# Mutating a nanobody against a bacterial DNA damage inducible protein

The target is a DNA damage inducible protein from bacteria. The modelled site lies near its N-terminus, where a strand and neighbouring helices present hydrophobic side chains among charged ones.

Target sequence: MRTIAYTTRFKKDVKKIQKSGKDMEKLKTVVRLLEIGEVLPAHYKDHTLLGNYRERRECHIEPDWLLIYKLKGEHIIFERTGTHAELFS

Starting nanobody: QVQLQESGGGTVQPGGSLKLSCSAAPEPGIFIFNMGWFRQAPGQEREFVAGIDWLGTRTYYADSVKGRFTISRDNAMNAVYLQMNSVKAEDTAVYYCAASEEWSADGRIRNPDYWGQGTQVTVSS

Predicted starting complex, target first:
Amino acid sequence: MRTIAYTTRFKKDVKKIQKSGKDMEKLKTVVRLLEIGEVLPAHYKDHTLLGNYRERRECHIEPDWLLIYKLKGEHIIFERTGTHAELFS
Amino acid sequence: QVQLQESGGGTVQPGGSLKLSCSAAPEPGIFIFNMGWFRQAPGQEREFVAGIDWLGTRTYYADSVKGRFTISRDNAMNAVYLQMNSVKAEDTAVYYCAASEEWSADGRIRNPDYWGQGTQVTVSS
Repeated sequence: MRTIAYTTRFKKDVKKIQKSGKDMEKLKTVVRLLEIGEVLPAHYKDHTLLGNYRERRECHIEPDWLLIYKLKGEHIIFERTGTHAELFS
Repeated sequence: QVQLQESGGGTVQPGGSLKLSCSAAPEPGIFIFNMGWFRQAPGQEREFVAGIDWLGTRTYYADSVKGRFTISRDNAMNAVYLQMNSVKAEDTAVYYCAASEEWSADGRIRNPDYWGQGTQVTVSS
């Protein structure tokens, strides 16, 4: 089971997504799987980000609902969540 | 802001069981909070009993209640529970529900932001 950290920005992102009416149980499910260290099911399309983000990963909670996180040894750091537009604009 | 209301307190015999509930107003709900239970006996400081993180994946217990008490949460019902089993006289106290906006790395509640009114639990033979 990994040690979890959350960035300040992640907390803000989660509050925003909750207010938008998304099914927050989906986020909880993915975070739980990543916390226990399970390999995510293929439909989450978990992958590394391009360029200088070699330790950062992205998965798809929904087609346009992303979760960005970083693995550092036994630590997982949740950094961002939201739409492609919100995270890459 | 969250408003918390405890229920389920009462008198129970040593070795018995009791289930406490904590309800929150629907807005904003409890999803984004780490939640917990504290207690205070007369003449003592309020002490931590149990905590559960916003995800519901990590739970924490004071050594004095480990193996006897179980915390759980139901975000859909906007509620947190404390199942108290094998109760002892030392468990007699006012029990408070607490919520924290702080998302610590370990999910523990250190400085609750919101408190309920409290519910009395009395363990007597």

Structures and outcomes alike are computed, with nothing measured in a laboratory. Residues are numbered sequentially along each chain rather than by an antibody scheme. Every mutation is in the binder, and each variant is compared with the parent sequence, the best design up to that point.

## CDR2 and the edge of CDR1

Leu55Tyr replaces a CDR2 leucine that rests against target Lys28 and Val31 and makes backbone hydrogen bonds to target Lys28 and Arg32. Much weaker binding is computed for this variant. It has no reliable placement on the target, possibly because a rigid aromatic ring does not fit the space that leucine occupies.

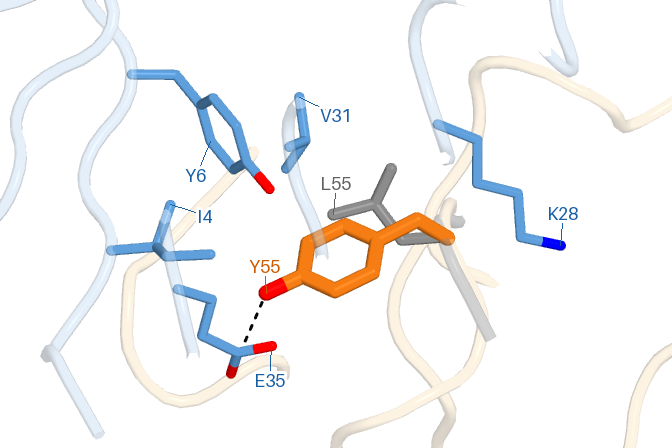
Leu55Tyr, with the old side chain in gray, the new one in orange, and target residues including Lys28 and Val31 in blue. The close-ups each come from a single predicted structure, whose polar contacts are dashed; the text goes by what most predictions agree on, which may be fewer bonds.

Pro28Phe alters a CDR1 proline that only grazes target Gln18. Upon this mutation, the complex is predicted to form less readily. The binding geometry becomes uncertain. So marginal a contact explains little, but proline restricts the backbone and may help shape the loop.

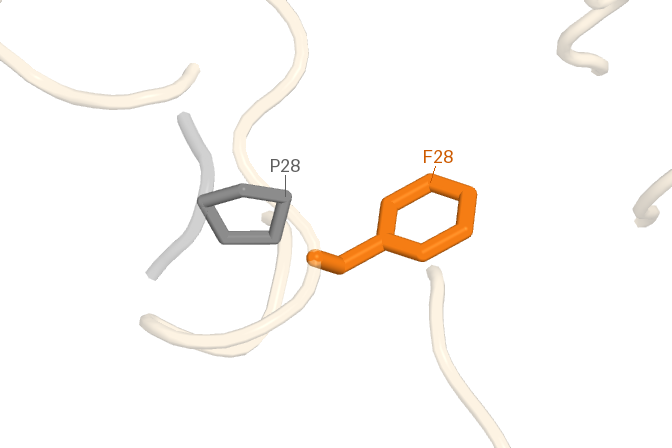
Pro28Phe, with no target residue close enough to be drawn.

Trp54Phe/Leu55Gln changes Leu55 together with its neighbour, which hydrogen-bonds to target Tyr6 and lies against target Tyr6 and Leu27. With both introduced, predicted affinity falls sharply, and no dependable complex emerges. Phenylalanine lacks the indole hydrogen-bond donor, and glutamine brings a polar group to a hydrophobic contact, so either could be responsible.

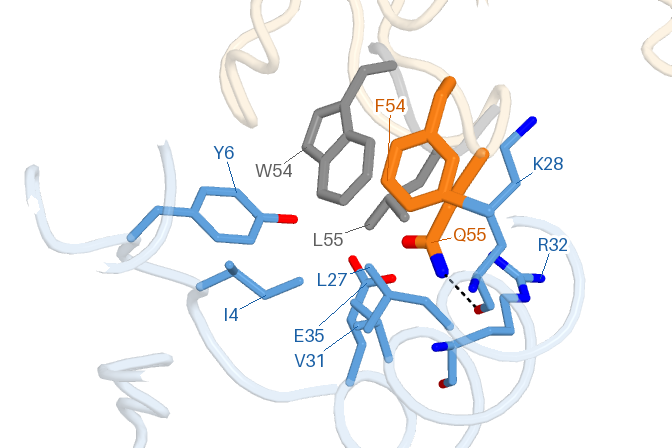
Trp54Phe/Leu55Gln, with target Tyr6, Leu27, Lys28, Val31 and Arg32.

## CDR3 at the target's aromatic patch

Trp103Tyr shrinks a CDR3 ring that contacts target Tyr6, Phe10, Lys11 and Val14. The prediction is an improvement, and this variant becomes the parent sequence.

Tyr103 retains only the contact with target Tyr6, and the binder shifts. Its Phe31 now reaches target Val14, and its Phe33 reaches target Lys11. Meanwhile, binder Ile32 leaves target Lys15, binder Leu55 loses its backbone hydrogen bond to target Lys28, and binder Asp53 approaches the similarly charged target Glu35. The smaller ring may let CDR1 settle against the helix well enough to offset these costs.

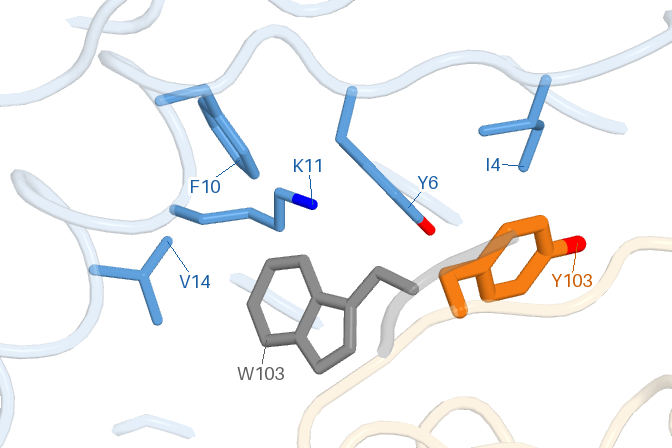
Trp103Tyr, with target Tyr6, Phe10, Lys11 and Val14.

## CDR1 and CDR2 along the helices and N-terminus

Ile30Arg/Arg58Trp spans two loops. Binder Ile30 brushes target Gln18, while binder Arg58 touches target Met1, hydrogen-bonds to the backbone of target Arg2 and forms a salt bridge with target Glu35. Of the two designs, the parent sequence is by far the better predicted binder.

The new Arg30 remains peripheral. The new Trp58 touches target Met1 and hydrogen-bonds to target Glu35, but the salt bridge and backbone bond disappear, as does packing between binder Leu55 and target Arg32. These losses are a plausible cause, although neither mutation is tested alone.

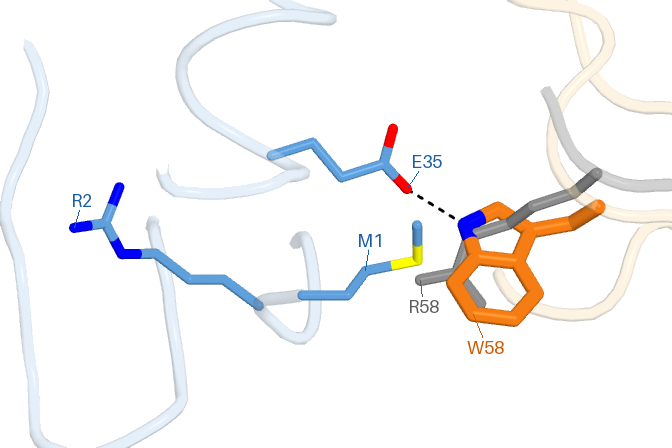
Arg58Trp, with target Met1, Arg2 and Glu35.

Leu55Phe replaces the leucine that now lies against target Lys28, Val31 and Arg32. Computed binding is much weaker, and the binder cannot be placed with confidence. Because phenylalanine fares like tyrosine here, the ring's bulk or shape is a likelier obstacle than tyrosine's hydroxyl.

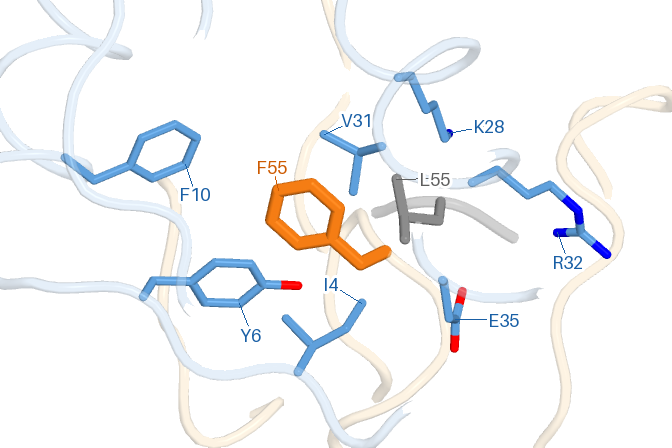
Leu55Phe, with target Tyr6, Lys28, Val31 and Arg32.

Trp54Met exchanges the indole, which hydrogen-bonds to target Tyr6 and spans target Tyr6, Leu27, Lys28 and Val31, for a flexible chain. The complex is expected to form far less readily. No trustworthy arrangement results, suggesting that hydrophobicity alone cannot substitute for a broad, flat ring with a hydrogen-bond donor.

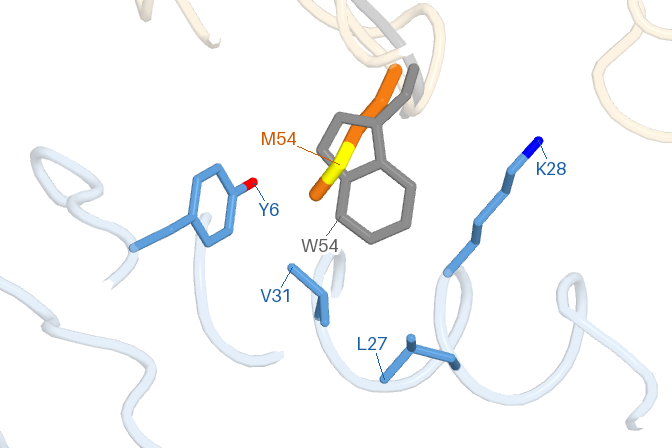
Trp54Met laid onto the parent's pose, with target Tyr6, Leu27, Lys28 and Val31.

Pro28Phe recurs in the Tyr103 background, where the proline has no persistent target contact. With it introduced, predicted affinity falls steeply, and the placement is again uncertain. Contacts do not explain this, though both results fit a role for proline in loop conformation.

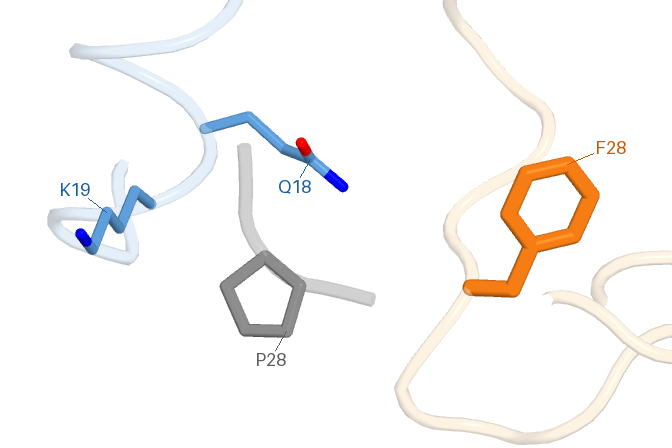
Pro28Phe laid onto the parent's pose, with target Gln18 and Lys19.

Thr57Ser removes a methyl group from a CDR2 residue that leans on target Arg32 and hydrogen-bonds to target Glu35. The modelled effect is an improvement, and the mutation is carried forward. The serine preserves the hydrogen bond and touches target Met1 instead of Arg32. The hydroxyl therefore seems to be the useful part, and it may be easier to position without the methyl branch.

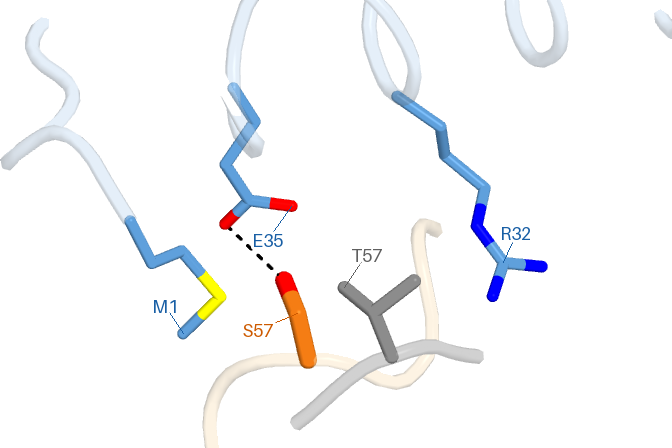
Thr57Ser, with target Met1, Arg32 and Glu35.

Leu55Val shortens the side chain facing target Lys28, Val31 and Arg32. Neither design is clearly the better predicted binder, so the parent sequence stays.

Valine keeps these contacts and adds a backbone hydrogen bond to target Arg32. Binder Trp54 gains target Phe10, and binder Arg58 gains target Ile4. However, the salt bridges of binder Arg58 and Glu101 vanish, along with a backbone hydrogen bond from binder Gly29 to target Gln18. Gains and losses may roughly cancel.

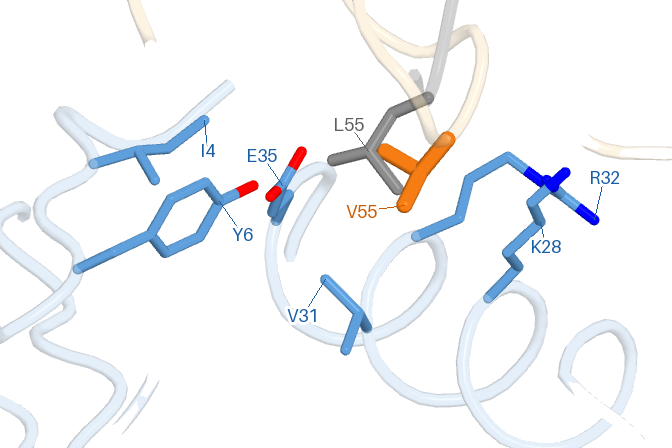
Leu55Val, with target Ile4, Lys28, Val31 and Arg32.

## Charged positions around the hydrophobic contacts

Asp53Asn neutralizes a CDR2 residue that has no stable target contact in the parent sequence. Much weaker binding is computed. The asparagine does not engage the target either, so the contacts leave this result unexplained.

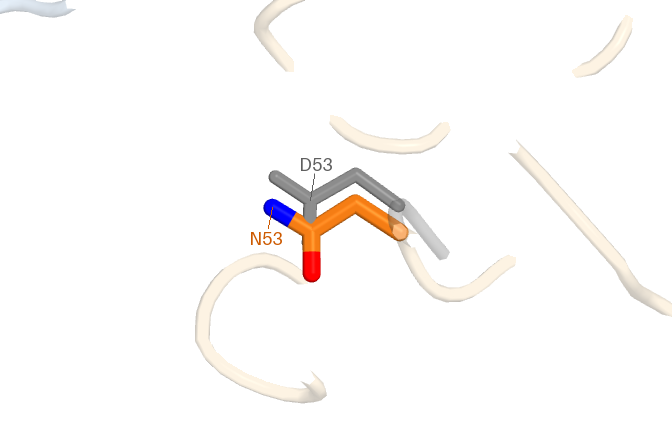
Asp53Asn, with no target residue near enough to show.

Glu101Arg reverses the charge of a CDR3 residue that forms a salt bridge with target Lys15. Upon this mutation, the modelled complex forms far less readily. The arginine finds no lasting partner, and the backbone hydrogen bond to target Gln18 passes from binder Gly29 to binder Phe31. Losing the attraction to the lysine, and perhaps adding repulsion from this lysine-rich helix, is the likely cost.

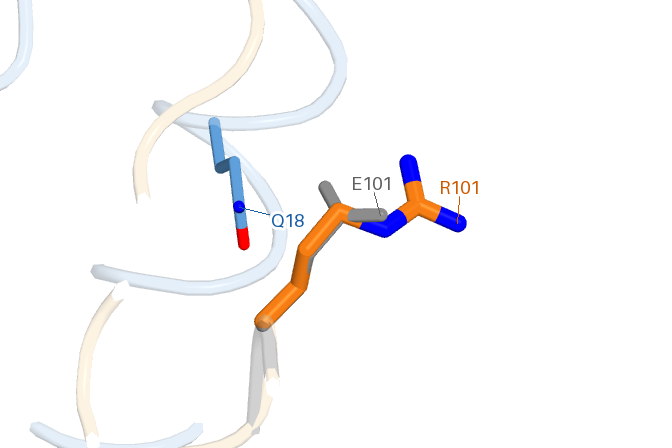
Glu101Arg, with the parent laid onto the new pose and target Gln18 drawn.

Asp53Asn/Leu55Val combines two earlier mutations, replacing the unengaged aspartate and the leucine against target Lys28, Val31 and Arg32. With both introduced, predicted affinity rises, and the pair enters the parent sequence.

Binder Asn53 now hydrogen-bonds to target Glu35, while the valine keeps leucine's contacts and adds a backbone bond to target Arg32. Binder Trp54 trades target Val31 for Val14, and binder Ser57 and Ala105 pack against target Glu35 and Ile4, respectively. The binder's Gly29 hydrogen bond and Arg58 salt bridge are lost. Neither mutation helps alone on the same parent, so the benefit depends on their combination. The shorter valine may let the loop sit where the asparagine can reach its partner.

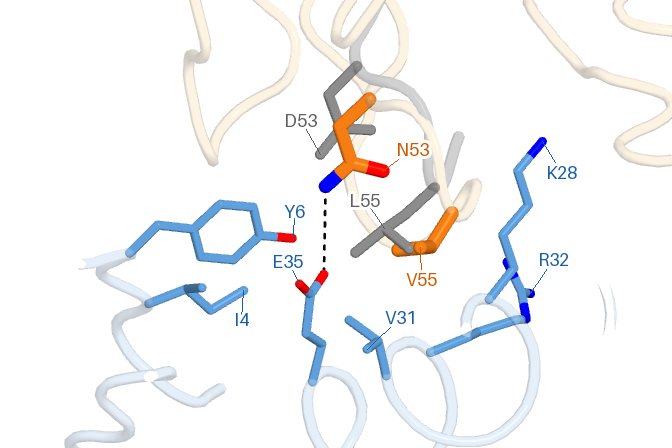
Asp53Asn/Leu55Val, with target Lys28, Val31, Arg32 and Glu35.

Gly56Asp adds an acidic side chain at a CDR2 position that lightly touches target Arg32. The prediction is a large impairment, with no well-defined complex. Although aspartate could in principle pair with that arginine, the loop may need glycine's small size or backbone freedom, and target Glu35 may repel the new charge.

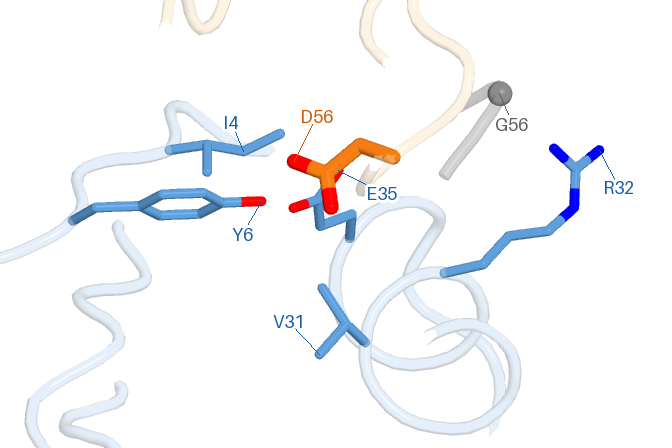
Gly56Asp laid onto the parent's pose, with target Val31, Arg32 and Glu35.

## The CDR3 periphery and the CDR1 helix contact

Glu102Asn removes a CDR3 charge that makes no consistent contact with the target. Neither variant nor parent sequence is favored as the predicted binder, and the mutation is not kept. The asparagine is also unengaged, which fits the neutral result, although binder Ala105 loses its contact with target Ile4.

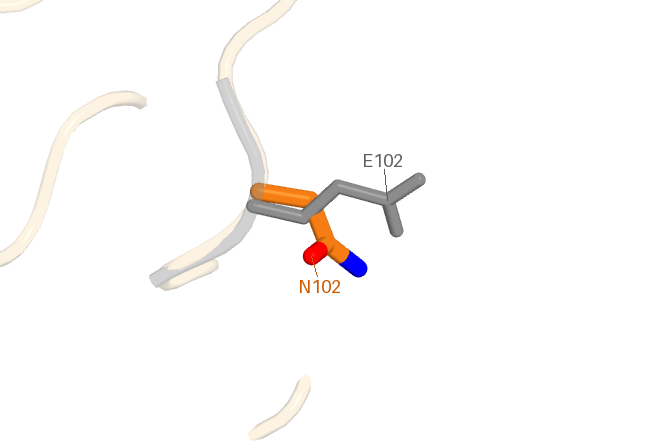
Glu102Asn, with no target residue within drawing distance.

Phe31Ile/Ser104Arg/Gly107Ala changes a CDR1 ring lying across target Val14, Lys15, Gln18 and Met24, plus two CDR3 residues without steady contacts. Tighter binding is computed, and all three mutations are carried forward.

The isoleucine keeps the ring's contacts except target Met24, and the new CDR3 residues remain unengaged. Binder Gly29 regains its backbone hydrogen bond to target Gln18, while binder Ala105 loosens from target Ile4. CDR1 may fit the helix better, or CDR3 may benefit indirectly, but no single mutation can be credited.

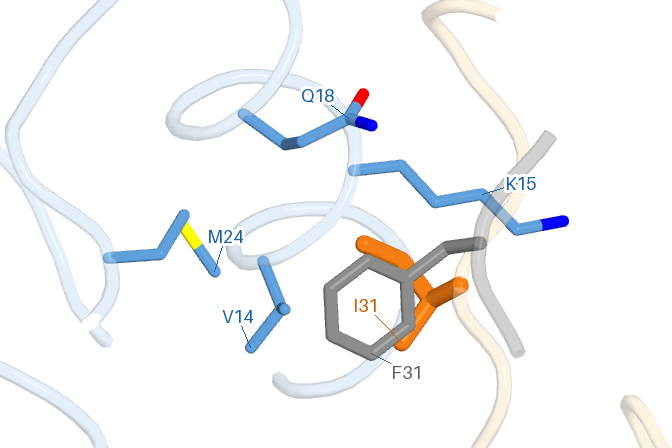
Phe31Ile, with target Val14, Lys15, Gln18 and Met24.

## CDR2 around target Glu35

Asn53Arg/Ser57Tyr enlarges two residues that both hydrogen-bond to target Glu35, the serine also packing against it. The complex is expected to form much less readily, and its geometry is unresolved. Both new side chains can donate hydrogen bonds, so crowding by one or both is a reasonable inference.

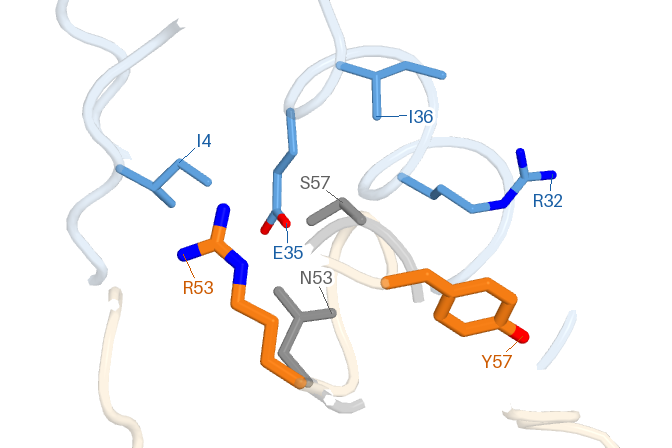
Asn53Arg/Ser57Tyr laid onto the parent's pose, with target Ile4, Arg32, Glu35 and Ile36.

Ser57Thr/Ala105Asn restores the methyl group to the residue bonded to target Glu35 and replaces an alanine that skims target Ile4. With these introduced, predicted affinity falls sharply.

The threonine keeps its hold on target Glu35 and adds target Arg32, while the asparagine touches target Thr3 and bonds to the backbone of target Ile4. Binder Arg58 recovers its salt bridge but yields target Ile4 to binder Tyr103. Binder Asn53 loses its hydrogen bond, and binder Trp54 leaves target Val14. The added contacts apparently do not compensate for a rearranged CDR2, though either mutation could be the cause.

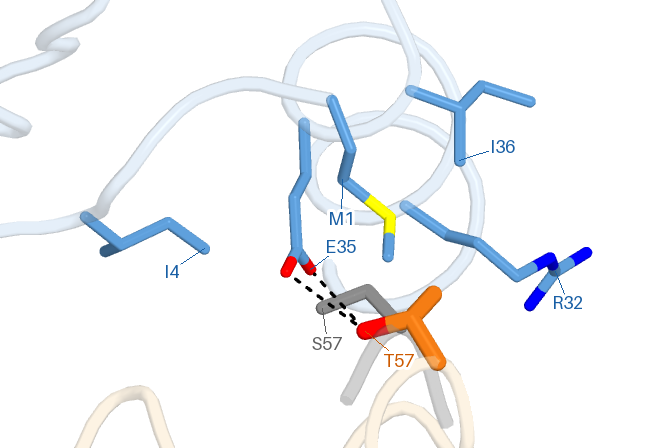
Ser57Thr, with target Ile4, Arg32 and Glu35.

Val55Leu/Ser57Thr/Glu102Asp enlarges the valine against target Lys28, Val31 and Arg32 and the serine at target Glu35, and shortens an unengaged glutamate. Of the two designs, the parent sequence is the much better predicted binder.

The leucine now touches target Tyr6, Lys28 and Val31. The threonine meets target Lys28 and Arg32 while still bonding to target Glu35, and the aspartate grazes target Lys11. The binder shifts, so its Gly29 loses target Gln18 and its Ile31 loses target Val14 and Gln18. Extra bulk in CDR2 may lever CDR1 off its helix, although the mutations are not separated here.

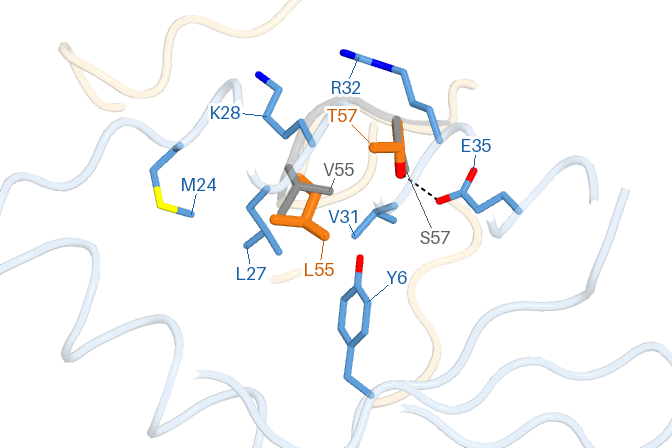
Val55Leu/Ser57Thr, with the parent laid onto the new pose beside target Tyr6, Lys28, Val31, Arg32 and Glu35.

## The whole interface

The best design carries Phe31Ile/Asp53Asn/Leu55Val/Thr57Ser/Trp103Tyr/Ser104Arg/Gly107Ala. It is predicted to bind far better than the starting nanobody, with a confidently modelled interface.

Final sequence: QVQLQESGGGTVQPGGSLKLSCSAAPEPGIIIFNMGWFRQAPGQEREFVAGINWVGSRTYYADSVKGRFTISRDNAMNAVYLQMNSVKAEDTAVYYCAASEEYRADARIRNPDYWGQGTQVTVSS

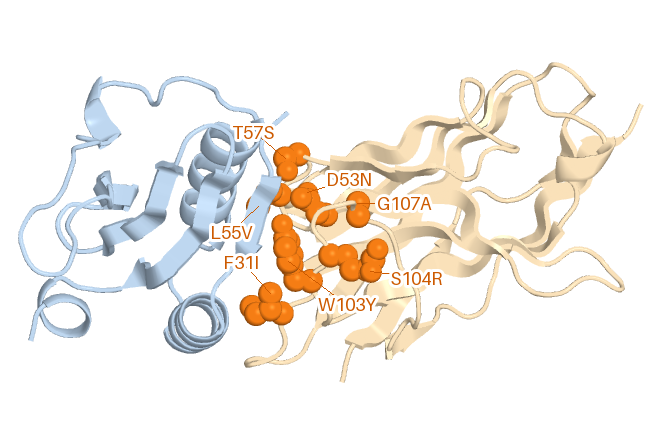
The final complex, with the target in pale blue, the binder in pale orange, and side chains that differ from the start as orange spheres.

The predictions favor an interface centred on CDR2. Binder position 54 suits tryptophan, which hydrogen-bonds to target Tyr6 and packs against target Tyr6, Val14 and Lys28. Position 55 suits a compact aliphatic residue against target Lys28, Val31 and Arg32. Target Glu35 is best met by small polar side chains, namely binder Ser57 and, when accompanied by Val55, Asn53. Binder Arg58 extends the interface to the target's N-terminus.

Elsewhere in the binder, the predictions favor tyrosine over tryptophan at 103, against target Tyr6, and glutamate over arginine at 101. The binder's hydrophobic Ile31 and Phe33 cover the target's first helix, although neither is tested in isolation. The changes to avoid are aromatic rings at 55, replacement of Trp54, phenylalanine for Pro28, aspartate for Gly56, and bulky residues at 53 and 57 together.